Student: The target is a DUF4936 domain-containing protein from unclassified Betaproteobacteria.

Target sequence: MNYYVYYKLDPQAVLVARSRINELFEKIQQQFGVQGRWMRRRDDPTTYMEVYEGVKDETAFEAVMATEGPAVAPNRRLERFVSA

Starting antibody Fv, each chain numbered sequentially: VH: EVQLVESGAEVKKPGASVKVSCKASGYTLGYDLIHWVRQAPGQRLEWMGWIFPYSDLKKYSQKFQDRVTITRDTSASTAYMELSSLRSEDTAIYYCARLTYDESETSGINLFIVTWYWGQGTLVTVSS VL: QSALTQPASVSGSPGQSITISCTGTSSDVEYIGVLSWFQQHPGKAPKLMLYDVKYRASGVSSRFSGSKSGNTASLTISGLQAEDEADYYCSSVTKDSPFVFGGGTKLTVL

This is the structural model for those sequences.
Amino acid sequence: MNYYVYYKLDPQAVLVARSRINELFEKIQQQFGVQGRWMRRRDDPTTYMEVYEGVKDETAFEAVMATEGPAVAPNRRLERFVSA
Amino acid sequence: EVQLVESGAEVKKPGASVKVSCKASGYTLGYDLIHWVRQAPGQRLEWMGWIFPYSDLKKYSQKFQDRVTITRDTSASTAYMELSSLRSEDTAIYYCARLTYDESETSGINLFIVTWYWGQGTLVTVSS
Amino acid sequence: QSALTQPASVSGSPGQSITISCTGTSSDVEYIGVLSWFQQHPGKAPKLMLYDVKYRASGVSSRFSGSKSGNTASLTISGLQAEDEADYYCSSVTKDSPFVFGGGTKLTVL
Repeated sequence: MNYYVYYKLDPQAVLVARSRINELFEKIQQQFGVQGRWMRRRDDPTTYMEVYEGVKDETAFEAVMATEGPAVAPNRRLERFVSA
Repeated sequence: EVQLVESGAEVKKPGASVKVSCKASGYTLGYDLIHWVRQAPGQRLEWMGWIFPYSDLKKYSQKFQDRVTITRDTSASTAYMELSSLRSEDTAIYYCARLTYDESETSGINLFIVTWYWGQGTLVTVSS
Repeated sequence: QSALTQPASVSGSPGQSITISCTGTSSDVEYIGVLSWFQQHPGKAPKLMLYDVKYRASGVSSRFSGSKSGNTASLTISGLQAEDEADYYCSSVTKDSPFVFGGGTKLTVL
């Protein structure tokens, strides 16, 4: 399963969010063997996206995202994608 | 390489204002915060404020908020810090600094490496 | 007032380890995770050493390490060298400020 999580962050919140992204990415790699990516929308740099591809244990991953994700940003939208 | 080049040293009288410029070389000002930091001789670093150049959003230190104005001109890739009602205690080196985040992979983990680019510093001397 | 408190000075001999502390108030515990450490030699701009408590900036020796406990972060320098003699500043977000530097610590290598 491929996961795409997006939200908005005000510039003042980014310093904290980036630190928490590093911690989250360490945890996701340790528990699921998945390398996360964190991106900023070019035409609206207040919009951010987390990308996690090739997740095998969907139930465990979604539980971790529900408990740990809010520390990065509020109002998170999670999308699930498979290969076309 | 990205460089921050500040305007030259200035000598001011008490009660005057000073405006220090910070020109970004090698990129257009955009999505990274530009900080202003000062250091009086023999004293600690003091954070004055930052600007987010994309939206012109600013935050100021409580100590300086009544006297400091941070601005930018994105077409000139330049940020500015203006300090008004100067006193002898404002004699200091004034730095601009860019805080940026670069992606780096370590042991299969993408970490956001923090990089600080500093201007060379601008000496402002306030003398009666 | 939310300030980051550092000792005014610390000293050590070449080859030893030293630790510099940076303490926020009890209300700053949630922000300590973004704490950075800067080294400053006389007449130079500050240099980033560590960010997010424990991560080394590019090109920084593994002799520099960081940790946290509660509202206190610590910078440890092992195998102390003459070149490590400098002023050291922590920086973070606090409850009351979007950015602040600690008061600074002068490290003397004897």

Tutor: All structures and outcomes here are computed predictions, not experimental results.

Student: Does the H:Y101E variant lose affinity for the target?

Tutor: Yes, predicted affinity is lost, so the starting design stays. H:Y101, in CDR-H3, rests against the target's R18. Glutamate keeps that contact and adds a salt bridge, which apparently cannot make up for the aromatic ring.

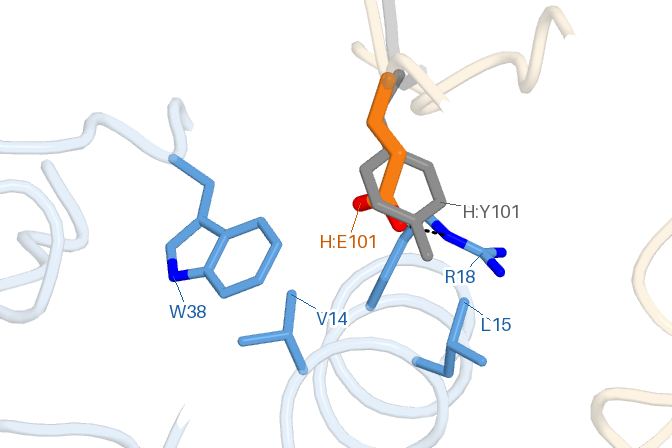
H:Y101E near V14, L15, R18 and W38, with the old side chain gray, the new orange and target residues blue. Each close-up shows one of several predicted models, with close polar atoms joined by dashes; the text follows the consensus of the predictions, so the two can differ.

Student: Does H:N110D/L:V34Y/L:D52E weaken the interaction?

Tutor: Yes, the predicted interaction is far weaker, and we discard it. Originally H:N110 hydrogen-bonds to the target's Q35 and G36 backbone, L:V34 touches L15 and V16, and L:D52 meets S19. The variant cannot be placed reliably, so its contacts offer no explanation.

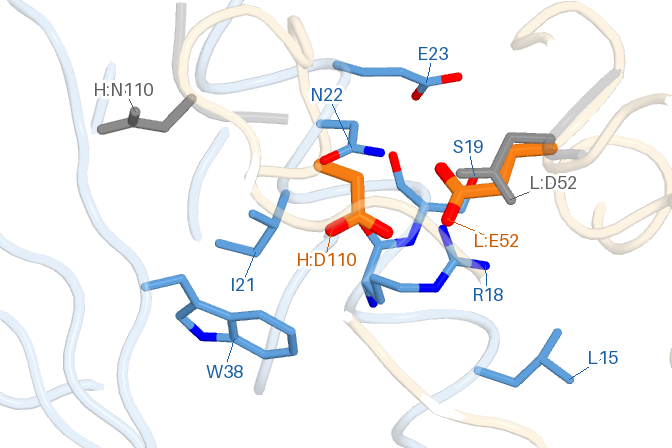
H:N110D and L:D52E near R18, S19 and N22, overlaid on the earlier pose.

Student: Will the target be bound less tightly after H:Y101F?

Tutor: No, much more tightly in the prediction, and this becomes the working design. Without the hydroxyl, the ring keeps R18 and also reaches V14 and L15, although some light-chain contacts with S19 and E26 disappear. Taken with the glutamate result, this suggests the helical patch prefers a nonpolar partner.

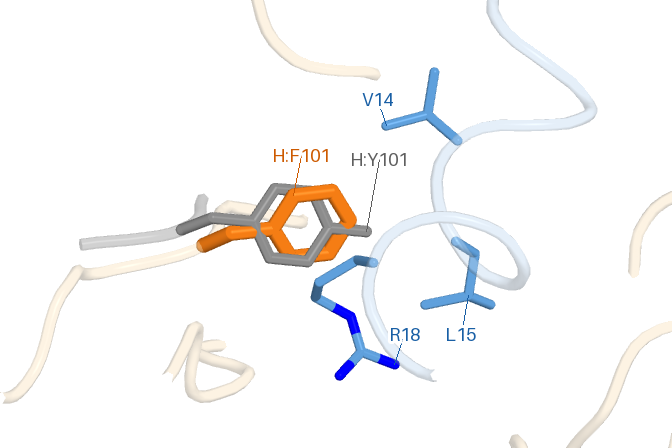
H:Y101F beside V14, L15 and R18.

Student: Does H:L33F/H:G108I cost affinity?

Tutor: Yes, predicted affinity drops sharply, so neither is kept. H:F33 presses on P11, which leucine only grazed, while H:I108 loses glycine's faint contact with Q29. Elsewhere, H:D32 loses its salt bridge to R40 and H:F101 leaves V14. The added bulk may shift the binder.

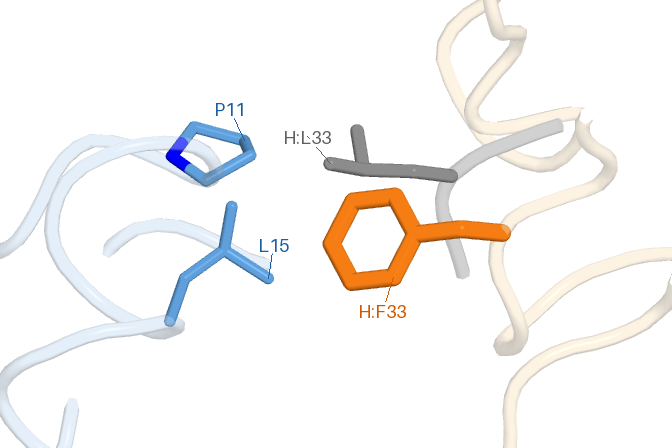
H:L33F beside P11 and L15.

Student: Does H:L99I weaken the interaction?

Tutor: Yes, greatly, according to the model, so leucine stays. It only brushes the target's L15; isoleucine makes no lasting contact, and H:F101 again loses V14. Branching nearer the backbone may disturb CDR-H3, though these small contact changes hardly explain such a loss.

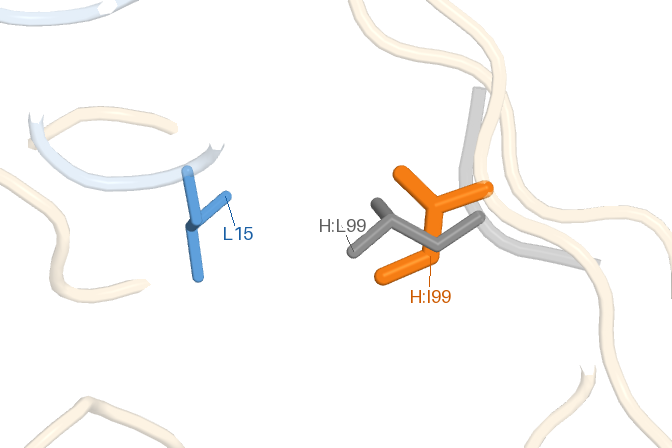
H:L99I near L15.

Student: Is the target held less tightly after H:I109V/H:F112W?

Tutor: No, the model has it held more tightly, and both enter the working design. H:V109 retains isoleucine's contacts with F25, E26 and Q29. H:W112 gives up I21, keeps R18, W38 and the backbone hydrogen bond to N22, and adds another to R18. That bond may help, but neither mutation is tested alone.

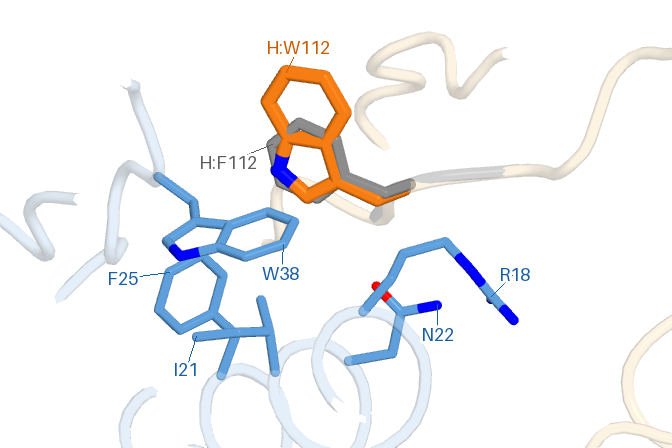
H:F112W among R18, I21, N22, F25 and W38.

Student: Does the H:Y31K/H:K59Y/L:G33L variant lose affinity?

Tutor: Yes, the predicted loss is large, and it is dropped. H:Y31, in CDR-H1, lay against R40 and P45 and hydrogen-bonded to R40 and the R42 backbone. Lysine scarcely reaches R40, whose like charge may repel it. H:Y59 loses a faint Q12 contact, while L:L33 trades a brush with S19 for contact with R20. Any of these could contribute.

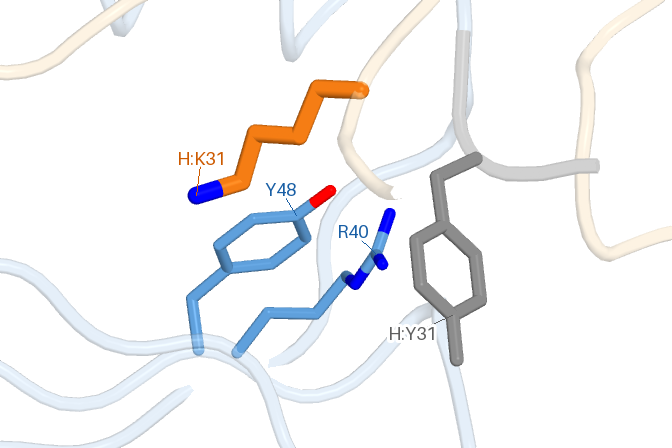
H:Y31K near R40 and Y48, with the old binder overlaid on the new pose.

Student: Does H:N110S/L:G33S/L:K54R weaken the interaction?

Tutor: No, the predicted interaction tightens, and the working design takes all three. H:S110 gives up asparagine's hydrogen bonds to Q35 and G36 and settles against F25. L:S33 skims S19 and now R20, and position L:54 has no steady contact before or after. The smaller H:110 side chain may fit better, but the credit cannot be divided.

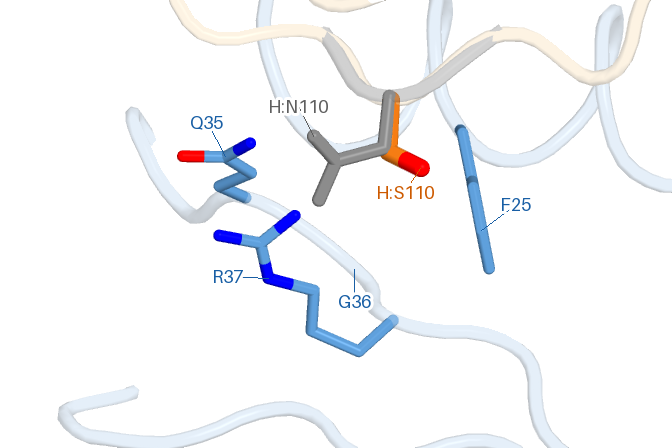
H:N110S near F25, Q35, G36 and R37.

Student: Will binding be looser after H:F52M/H:V109L?

Tutor: Yes, it is predicted to be looser, so we keep neither. H:M52, in CDR-H2, holds P11 but loses T46, and H:L109 holds F25 and E26 but loses Q29. H:Y31 also moves from R40 and R42 toward P11 and V14, which may add to the cost.

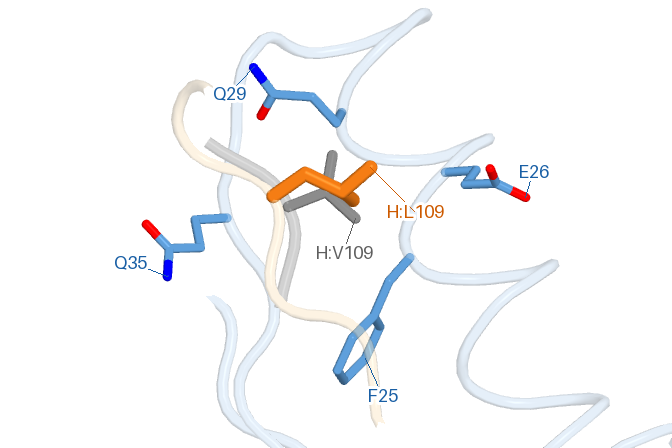
H:V109L beside F25, E26, Q29 and Q35.

Student: Does H:G108S/L:Y51K lose affinity?

Tutor: Yes, computed affinity falls steeply, and the pair is set aside. H:S108 touches Q29 more firmly than glycine did. In the framework, L:Y51 grazed R18, whereas lysine makes no steady contact and brings positive charge to that area. H:Y31 again leaves R40. Both replacements of H:G108 accompany large losses, hinting that the loop needs glycine, but neither comes alone.

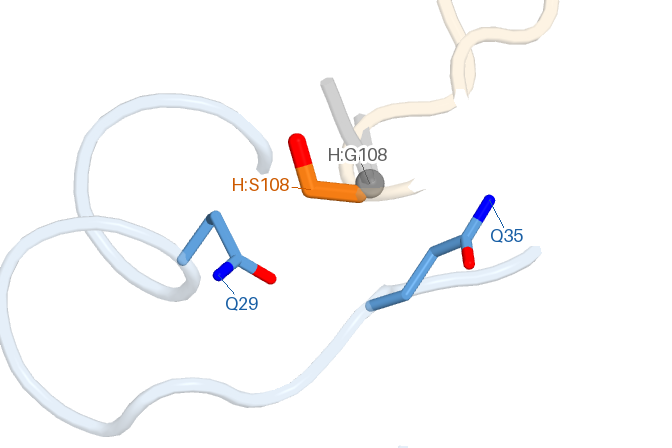
H:G108S near Q29 and Q35.

Student: Does H:W112Y weaken the interaction?

Tutor: No, the modelled interaction is essentially unaffected, and tryptophan stays. Tyrosine keeps the backbone hydrogen bonds to R18 and N22 and the contacts with R18 and W38. It adds I21, F25 and a hydrogen bond to the W38 backbone for no clear gain, so either ring seems adequate.

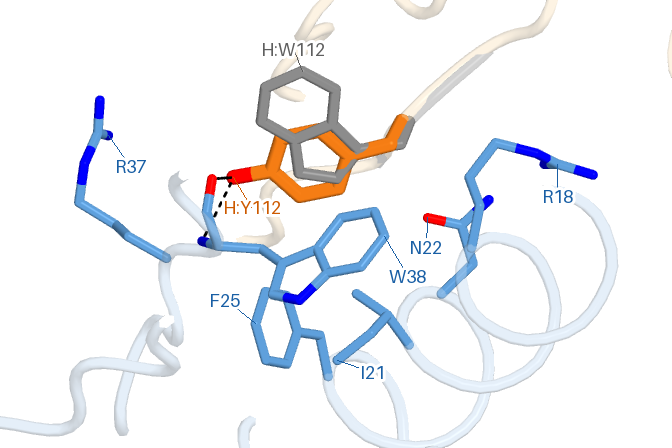
H:W112Y among R18, I21, N22, F25 and W38.

Student: Will the target be bound less tightly after H:Y31G/L:D52S?

Tutor: Yes, far less tightly by prediction, so both are rejected. Glycine keeps the backbone hydrogen bond to R40 but has no ring to cover R40 and P45, and the R42 bond goes. L:D52 forms a salt bridge with R18 in the working design; serine touches S19 instead. Either loss could matter.

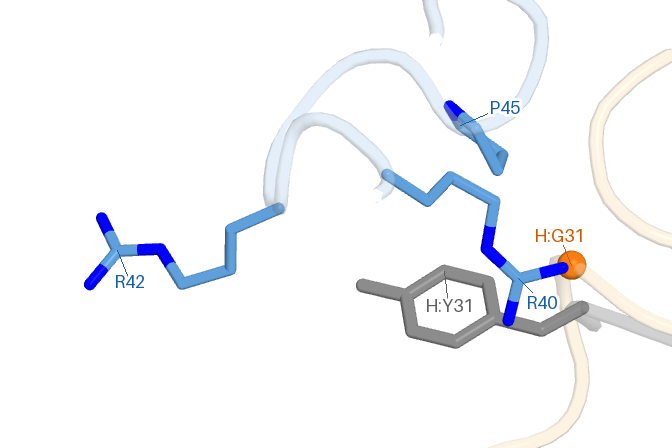
H:Y31G near R40, R42 and P45.

Student: Does the L:Y31W variant lose affinity?

Tutor: No, predicted affinity is preserved, and the working design is unchanged. This CDR-L1 tyrosine leans on the target's V16, while tryptophan finds no stable contact. That contact therefore seems to contribute little.

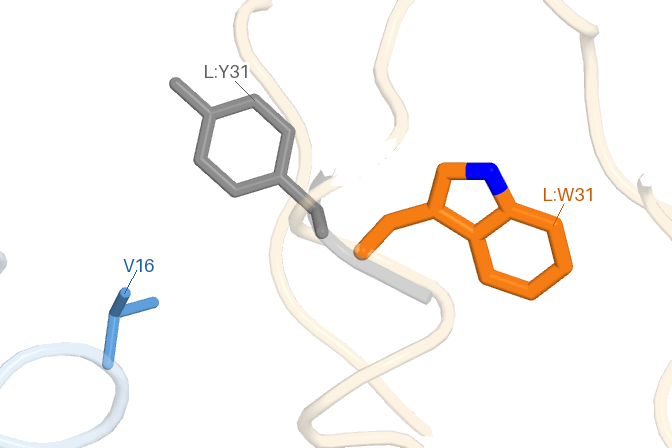
L:Y31W near V16.

Student: Does H:F52Y/L:E30N/L:Y31V weaken the interaction?

Tutor: No, the prediction hardly moves, and none is adopted. H:Y52 keeps P11 but loses T46, and L:V31 leaves V16. L:N30 picks up V16 and hydrogen-bonds to R20, which glutamate only grazed. These gains may offset the loss of heavy-chain polar contacts with R40 and D43, including the H:D32 salt bridge.

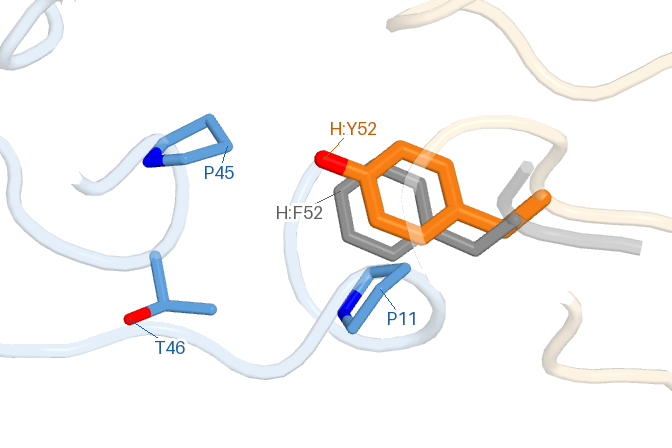
H:F52Y beside P11, P45 and T46.

Student: Is binding less tight after H:L57V/H:V114E/L:V34A?

Tutor: Yes, it is expected to be less tight, so the working design stands. H:V57 still meets P11, and L:A34 still meets L15 and V16, though smaller side chains may fill the space less well. H:E114 replaces valine's nonpolar contact with R18 by a salt bridge. As at H:101, that bridge brings no net gain, though here the cause is not isolated.

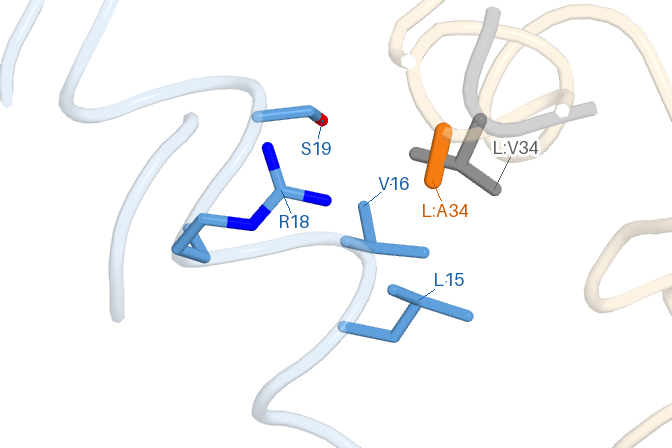
L:V34A near L15, V16, R18 and S19.

Student: Does H:Y31W cost affinity?

Tutor: No, modelled affinity holds level, and tyrosine stays. Tryptophan keeps the backbone hydrogen bond to R40 and lies against R40, R42 and P45, without tyrosine's bond to the R42 backbone. Alongside the lysine and glycine variants, this suggests that the ring matters more than the hydroxyl.

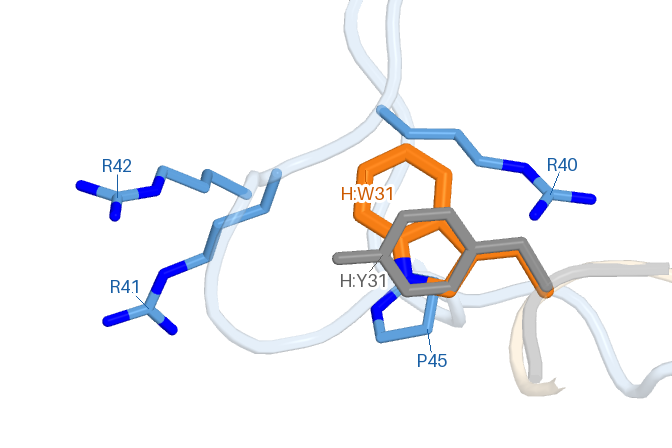
H:Y31W beside R40, R41, R42 and P45.

Student: Does H:D32W/H:S110E weaken the interaction?

Tutor: Yes, the model weakens it greatly, and neither is retained. H:W32 makes only glancing contact with R40, where aspartate formed a salt bridge. H:E110 keeps F25 and adds a salt bridge to R37 and a hydrogen bond to the W38 backbone. Bulk at H:32 or charge at H:110 could be responsible.

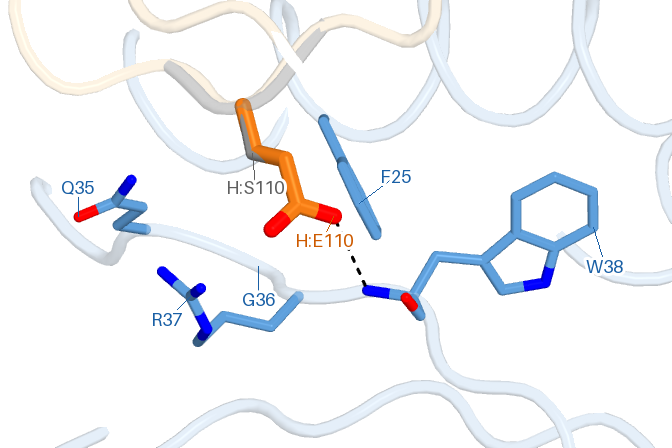
H:S110E near F25, Q35, R37 and W38.

Student: Which design is best overall?

Tutor: The one carrying H:Y101F/H:I109V/H:N110S/H:F112W/L:G33S/L:K54R. It is predicted to bind far better than the start, with a confidently modelled interface.

Its sequence: VH: EVQLVESGAEVKKPGASVKVSCKASGYTLGYDLIHWVRQAPGQRLEWMGWIFPYSDLKKYSQKFQDRVTITRDTSASTAYMELSSLRSEDTAIYYCARLTFDESETSGVSLWIVTWYWGQGTLVTVSS VL: QSALTQPASVSGSPGQSITISCTGTSSDVEYISVLSWFQQHPGKAPKLMLYDVRYRASGVSSRFSGSKSGNTASLTISGLQAEDEADYYCSSVTKDSPFVFGGGTKLTVL

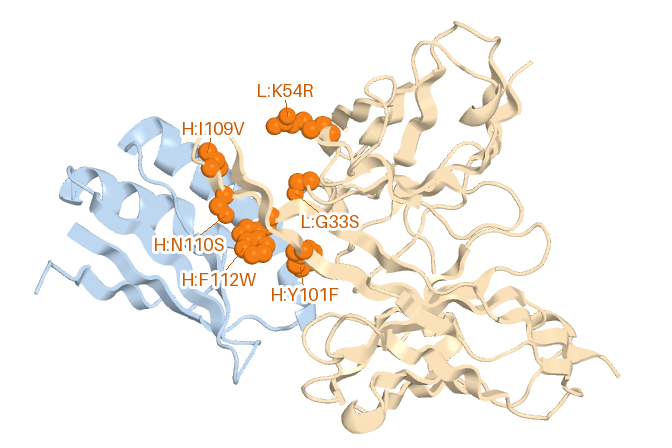
The final complex, target pale blue and binder pale orange, with changed side chains as orange spheres.

Student: What does this target want from a binder?

Tutor: The predictions favor a nonpolar ring at H:101 against the target's V14, L15 and R18, and tryptophan or tyrosine at H:112 between R18 and W38. Leucine at H:99 seems to support that loop. Near F25 they favor compact residues, H:V109 and H:S110, preceded by H:G108, although that evidence comes from combined mutations.

Around R40 and P45 they favor a large aromatic at H:31, with H:D32 supplying the opposite charge to R40. H:F52 and H:L57 cover P11, L:V34 covers L15 and V16, and L:D52 pairs with R18, while L:31 tolerates change.

They argue against glutamate at H:101 and isoleucine at H:99 and, less directly, against losing the H:31 ring, adding bulk at H:32 or H:33, or placing acids at H:110 or H:114. On this surface, a new salt bridge appears to be no substitute for a close nonpolar fit.